Our target is an HTH asnC-type domain-containing protein from Nitrososphaerota, possibly just one domain of it, and our binder is a 93-residue miniprotein. Every structure here, and every verdict on whether binding rises, falls or holds, comes from computation rather than measurement.

The target sequence is: MKTGLDEKDIMILNILQENGRASYSEIAKRLGISEAAAYSRVKKLIKHGYIKRFQAVIDENKVGRAMTAFVAVKAQPHLYDKVLESLVSFPEVLEVHDVTGDYYCLLKLKVRDREALAKTLDEIGRMEGVVSTETKVVLRTLKESPNVYIFNNLSP

The starting design is: SRAIERRLRELERRLDELIEEINENSKQLDALGALAPAREGEGGEGLKERFRSAAREAERSDPEAARLAESMLRNMAEVFAALDEEEELEAQQ

This is the structural model for those sequences.
């Protein structure tokens, strides 16, 4: 199966996922290529859309969003798309997933505390078209990563 | 279309060739001592300026280094031109 990525491109993607500020000198050294070749490869990866953006990963606890919850929302069929559109606009909602099932979506929320969670759930529950919600409050997050580790160990 | 797909494959092969040539020529320039050291936090424009400086400084005293530095600048420009063409062709599909 062809991907348009070679082994060096995969190494670059993994390096930049671990440290988005890795220098071209560091990338070149780890790959055994020149800085100019490393730069050219990174520009190719960005232009081809393999690298969508660079962004900081924030510690949500230090910015006062210590509580994570997953909320399943069931909506009436004819209002489902409107519900999805509305949910996307909530700042407390970090993810909205249109999942399998009958007019169901799954949300990831990060809020300050239980009172803030209750307020957000009330707002969602009052939304036109929402039939029910089911909430799972996260007790501990053992792993949460935006990284997609890419293996290049396929053998012939 | 088949014509667009064929051109895209051509551009990808050309990109691979250009990047390998850039790699080899840069190592040759470094071996000749023609490149100033990288500055910490240097971006792509700083890298290009090092090659421009190498070409200017070597113009009369080390013609081989000057030709390599100029070839590097052309190859890097050609990489970006190929990437722009790929983007334009993909927008047509």
């Amino acid at each position: 199966m062809k991907t348009g990525l070679d082994e060096k491109d995969i190494m670059i993607l993994n390096i930049l996922q671990e440290n988005g500020r890795a220098s071209y000198s560091e990338i070149a050294k780890r790959l055994g290529i020149s800085e100019a070749a490393a730069y050219s490869r990174v520009k190719k990866l960005i232009k081809h859309g393999y690298i969508k953006r660079f962004q900081a990963v924030i510690d949500e606890n230090k910015v006062g969003r210590a509580m994570t919850a997953f909320v399943a929302v069931k909506a009436q069929p004819h209002l489902y798309d409107k519900v999805l559109e509305s949910l996307v606009s909530f700042p407390e909602v970090l993810e909205v997933h249109d999942v399998t099932g009958d007019y169901y979506c799954l949300l990831k929320l990060k809020v300050r505390d239980r009172e803030a969670l209750a307020k957000t759930l009330d707002e969602i529950g009052r939304m036109e078209g929402v039939v029910s919600t089911e909430t799972k409050v996260v007790l501990r997050t053992l792993k949460e990563s935006p990284n997609v580790y890419i293996f290049n160990n396929l053998s012939p | 279309s088949r014509a667009i797909e064929r051109r895209l494959r051509e551009l990808e092969r050309r990109l691979d060739e250009l990047i390998e040539e850039i790699n080899e020529n840069s190592k040759q320039l470094d071996a000749l001592g023609a490149l100033a050291p990288a500055r910490e936090g240097e971006g792509g424009e700083g890298l290009k300026e090092r090659f421009r400086s190498a070409a200017r400084e070597a113009e009369r005293s080390d013609p081989e280094a000057a030709r390599l530095a100029e070839s590097m600048l052309r190859n890097m420009a050609e990489v970006f031109a190929a990437l722009d063409e790929e983007e334009e062709l993909e927008a047509q599909q």

Let's see how it sits. On the binder's first helix, I19, I22 and N23 rest against a target patch of I33, A36, A37, S40 and R41. The binder's N23 also hydrogen-bonds to target S34, while its D16 and E20 form salt bridges with target K44 and R41. From the second helix, L47 and F51 meet target A36, and R50 pairs with target E35. The third helix lays M76, F80, L83, D84, E86 and E87 along the target's Y39, K43, K44, K47 and H48.

Each mutant swaps one or two binder residues and is compared with the template, meaning the best design so far.

## Mutant 1: K48->M and L83->Q

We begin with K48->M in the second helix and L83->Q in the third, and predicted binding is reduced. In the template, the binder's K48 only grazes target Y39, whereas L83 lies against target K43, K44 and K47. Lysines have long hydrocarbon stems that suit a leucine, so a polar glutamine may be a poorer neighbor. But the mutant cannot be placed reliably on the target, and we cannot divide the blame between the swaps.

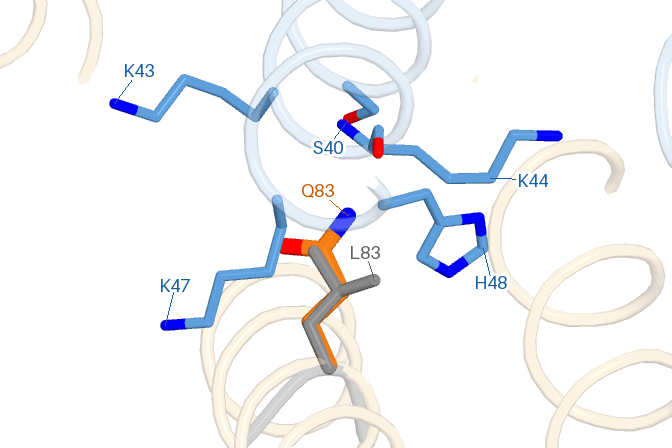
L83->Q beside target S40, K43, K44, K47 and H48, with the mutant laid onto the template's pose; in the close-ups, the old side chain is gray, the new one orange and the target's residues blue. Each close-up shows one of several predicted models, with close polar atoms joined by dashes; some don't hold up in repeat predictions, and the text doesn't count them.

## Mutant 2: M72->Y

M72->Y, in the third helix, is predicted to weaken binding. The methionine just reaches target A36, and with tyrosine the binder's position becomes uncertain. Several binder side chains already gather around that alanine, so perhaps a rigid ring finds too little room.

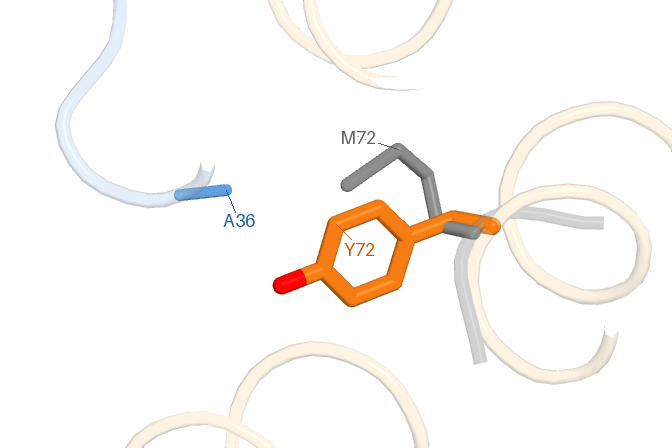
M72->Y near target A36, with the mutant laid onto the template's pose.

## Mutant 3: A38->V

Moving to a loop, A38->V is computed to be unfavorable. The alanine makes only glancing contact with target E35, and the mutant yields no trustworthy arrangement. Valine offers a carboxylate no polar partner, and its branching may constrain the loop, but both explanations are guesses.

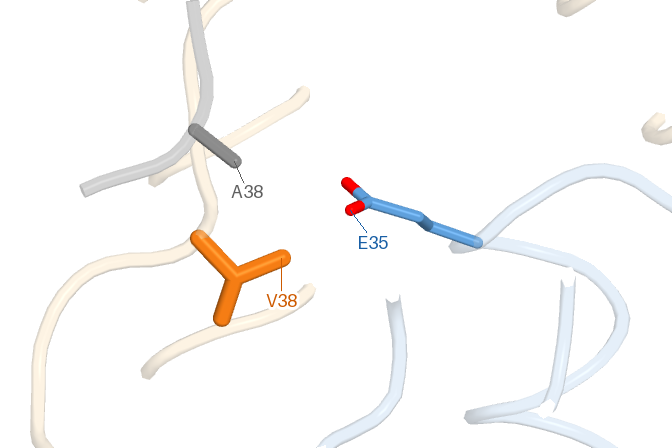
A38->V near target E35, with the mutant laid onto the template's pose.

## Mutant 4: A38->H and K48->I

With A38->H and K48->I together, predicted binding is essentially unchanged. The histidine reaches further than alanine, touching target S25 and E35 and hydrogen-bonding to the latter. The isoleucine skims target Y39 much as lysine does, and elsewhere the binder's E12 gains a hydrogen bond to target H48. Notice that new contacts need not bring a net gain. We keep the original template.

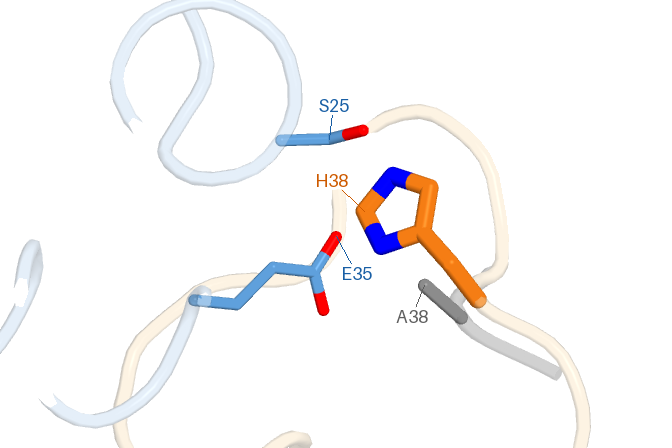
A38->H with target S25 and E35.

## Mutant 5: D16->V

Next comes D16->V in the first helix, which reduces predicted binding. The aspartate forms a salt bridge with target K44, something valine cannot do, and valine is also a mediocre helix former. Either could contribute, although the modelled complex is too uncertain to tell us.

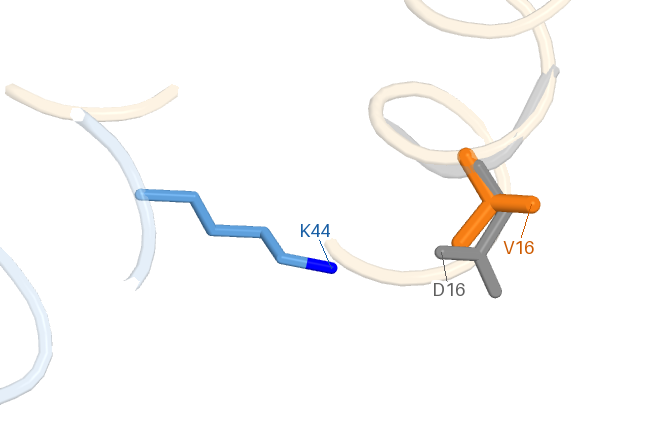
D16->V near target K44, with the mutant laid onto the template's pose.

## Mutant 6: E86->P

E86->P, late in the third helix, is computed to be unfavorable. The glutamate leans against target H48 and hydrogen-bonds to it. Proline cannot make that side-chain bond, and it tends to disrupt helices. With no dependable pose for the mutant, both remain possible causes.

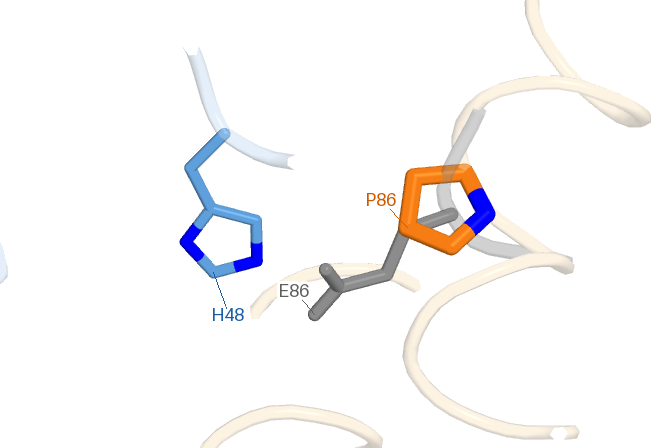
E86->P near target H48, with the mutant laid onto the template's pose.

## Mutant 7: E86->M

At the same position, E86->M is predicted to weaken binding, again without a reliable placement. Methionine is comfortable in a helix and has roughly the reach of glutamate, so helix disruption is unlikely to explain both results. What both replacements lack is the carboxylate, which suggests that the polar interaction with target H48 matters.

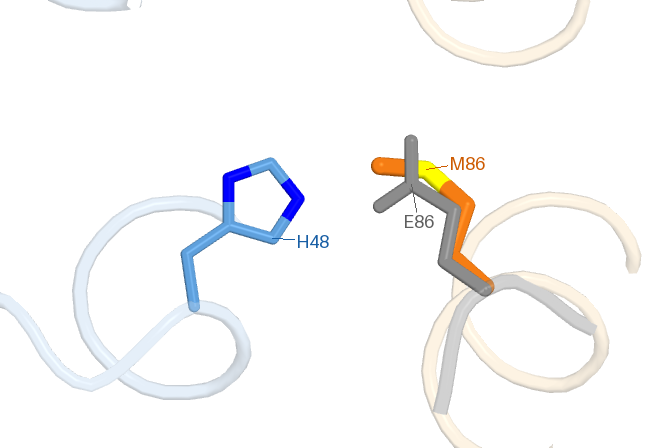
E86->M near target H48, with the mutant laid onto the template's pose.

## Mutant 8: K48->L

Now take K48->L on its own: predicted binding is improved. Like the lysine, the leucine only brushes target Y39. Nearby, the binder's M76 gains contact with target A36 while its L47 loses it. These small shifts hardly explain the result. One possibility is that leucine suits the helix and removes a positive charge from beside a lysine-rich target surface. This mutant becomes the template.

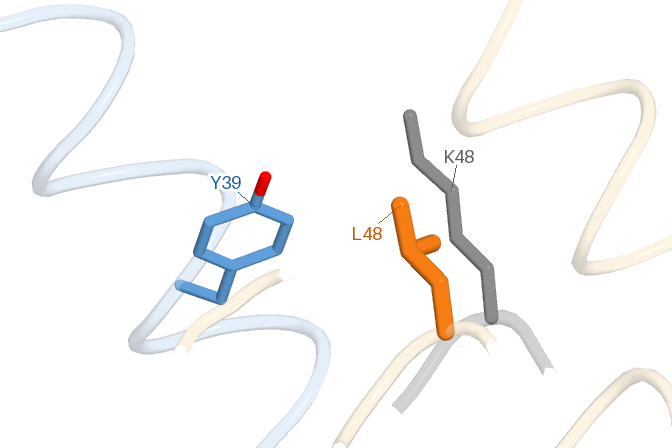
K48->L with target Y39.

## Mutant 9: F80->D

F80->D, in the third helix, is predicted to weaken binding sharply. The phenylalanine lies against target Y39 and K43. Aspartate could in principle pair with the lysine, but it gives up the ring's broad nonpolar surface, and in this template that may be too costly. The mutant has no clear placement, so we cannot check.

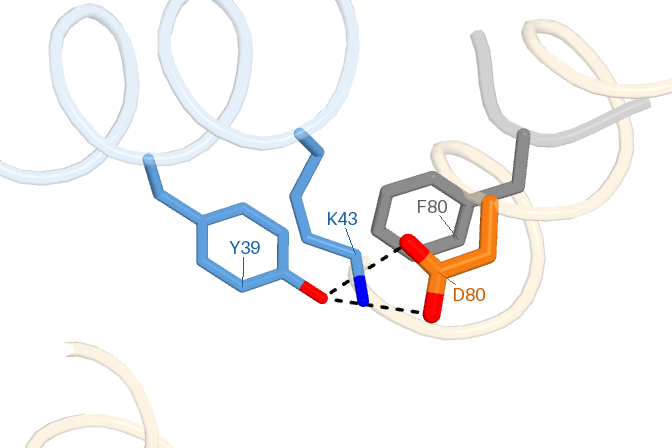
F80->D with target Y39 and K43.

## Mutant 10: R50->K

With R50->K in the second helix, predicted binding is greatly reduced. The arginine forms a salt bridge with target E35, and with lysine the complex can no longer be modelled with confidence. The charge is the same, so I would infer that arginine's extra reach, or its ability to donate several hydrogen bonds, is what counts.

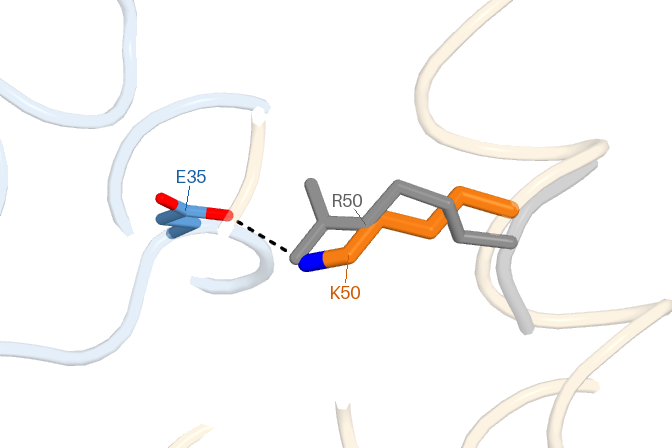
R50->K with target E35.

## Mutant 11: L48->Y

L48->Y is computed to be strongly unfavorable. The leucine sits at the fringe of target Y39, and you might imagine two tyrosine rings stacking there. No convincing pose emerges, however. The position may accommodate a leucine but not a bulky ring.

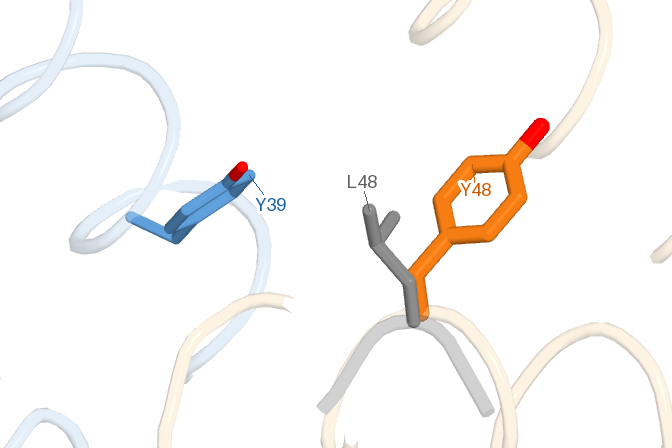
L48->Y with target Y39.

## Mutant 12: N23->D and E59->A

Pairing N23->D in the first helix with E59->A in the second is predicted to strengthen binding. The aspartate keeps the asparagine's contacts, nestling against target I33 and A37 and hydrogen-bonding to both the backbone and side chain of target S34. Position 59 has no lasting contact before or after, and the binder's L47 picks up target Y24.

Target S34 lies just ahead of a helix, where exposed backbone NH groups often welcome a negative charge. That could favor aspartate, but alanine might equally steady the binder's own helix, and neither swap is tested alone. Both go into the template.

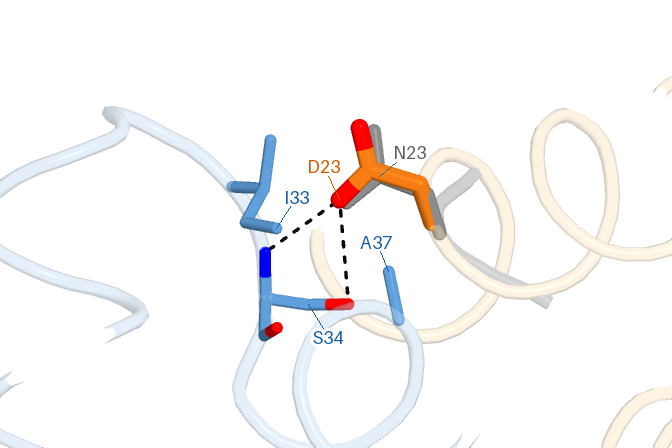
N23->D with target I33, S34 and A37.

## Mutant 13: Q28->R

Q28->R, in the first helix, leaves predicted binding about where it was. Neither side chain engages the target consistently. Elsewhere, the binder's I19 loses contact with target A37, its L47 with Y24 and its L48 with Y39, apparently at little cost. The template stays as it is.

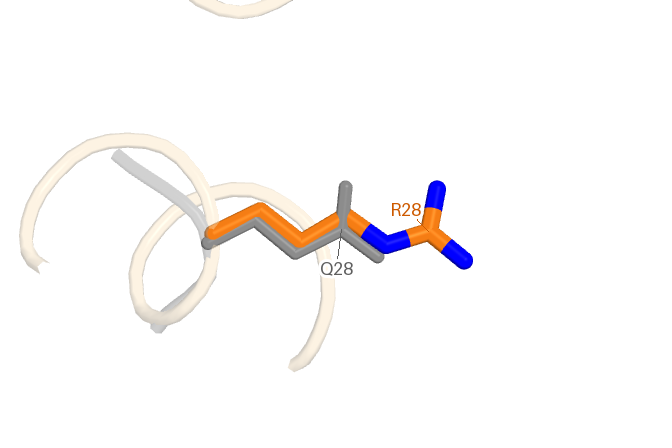
Q28->R, with no target residue close enough to be drawn.

## Mutant 14: R14->I and F80->D

Here R14->I in the first helix accompanies F80->D, and predicted binding is improved. Position 14 stays out of steady contact with the target. At position 80, the aspartate gives up the ring's contact with target Y39, but remains against target K43 and now forms a salt bridge with it.

Remember that F80->D alone was strongly unfavorable in an earlier template. It now has I14, D23 and A59 for company, so its effect may depend on that background, or R14->I may supply the gain. The salt bridge is chemically sensible, but we cannot give it the credit. We carry both swaps forward.

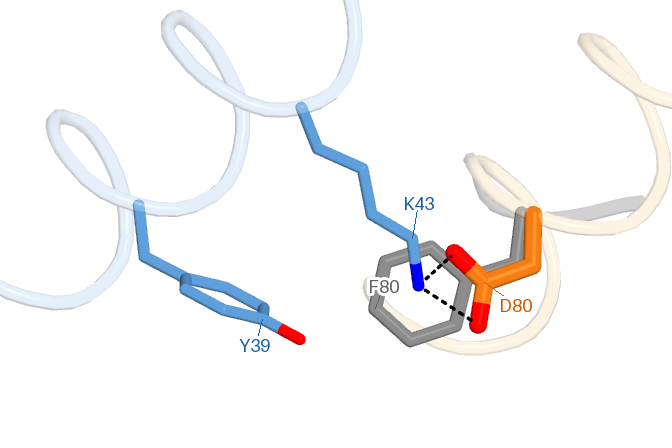
F80->D with target Y39 and K43.

## Mutant 15: R39->S and L48->K

The combination of R39->S in the loop and L48->K is computed to be unfavorable. The binder's position 39 has no persistent target contact either way. Its L48 rests against target Y39, whereas the restored lysine sits close to target K43, positive beside positive. Repulsion would fit our earlier result with K48->L alone, though the loop swap may contribute too.

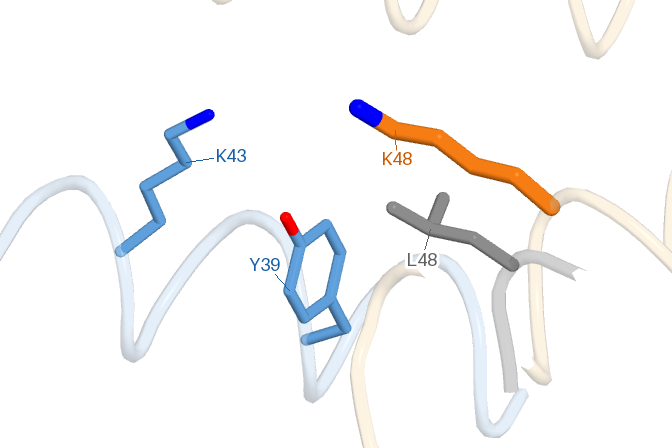
L48->K with target Y39 and K43.

## Mutant 16: M72->V

For M72->V, the prediction is stronger binding. Valine, like methionine, only just touches target A36, while the binder's L47 loses target Y24 and its L48 loses target Y39. The contacts do not explain the gain. Taken with the tyrosine result, it suggests that a compact side chain fits this spot better. V72 joins the template.

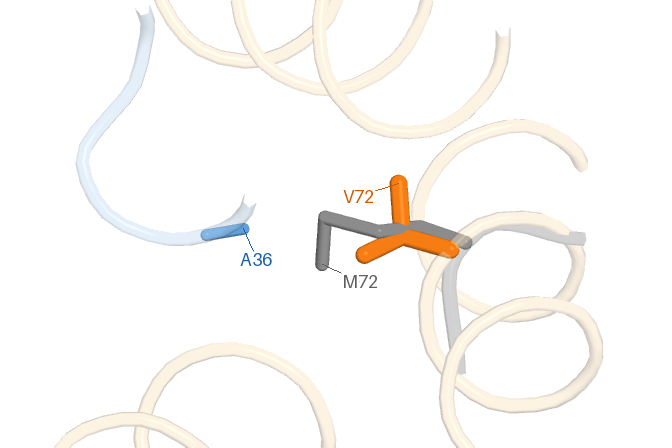
M72->V with target A36.

## Mutant 17: F51->W and M76->K

F51->W in the second helix, together with M76->K in the third, is predicted to weaken binding severely. Tryptophan still meets target A36, and lysine still lies against target Y39, so the contacts alone do not reveal why. The larger ring might crowd the interface, or the new charge might be unwelcome in a nonpolar spot near the target's lysines. We cannot separate the two, and neither is kept.

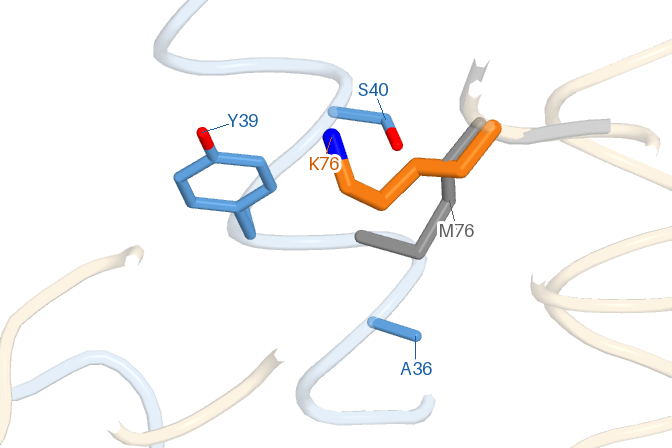
M76->K with target A36, Y39 and S40.

## What this target wants

The best design overall is mutant 16, which carries R14->I, N23->D, K48->L, E59->A, M72->V and F80->D. Its predicted binding is far better than that of the starting design, and its interface is modelled with confidence.

Its sequence is: SRAIERRLRELERILDELIEEIDENSKQLDALGALAPAREGEGGEGLLERFRSAAREAARSDPEAARLAESVLRNMAEVDAALDEEEELEAQQ

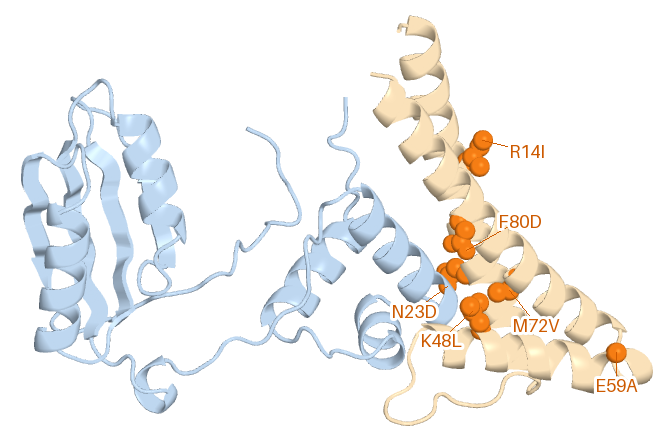
The whole final complex, with the target pale blue, the binder pale orange and the side chains that differ from the start as orange spheres.

The predictions favor a nonpolar center, with the binder's I19, I22, L47, F51 and M76 covering the target's A36, A37, Y39 and S40, and its L83 against the stems of K43, K44 and K47. At the margins of that patch, they prefer leucine at binder position 48 and valine at 72, and disfavor tyrosine at either.

Around the center, they favor matched polar groups. The binder's D23 hydrogen-bonds to target S34, and its K27 to the backbone of G32. Target E35 is better served by arginine than by lysine at binder position 50. Along the third helix, the binder offers acids: D80 for target K43, D84 and E87 for K47, and E86 for H48. The support for D23 and D80 comes only alongside other swaps, and D80 fares badly in another background. Valine at binder position 16 is disfavored too, although the D16 salt bridge is no longer among the final contacts.

What the predictions would have us avoid, then, is adding bulky rings around the center, placing positive charge beside the target's lysines, and trading a paired polar side chain for a nonpolar one.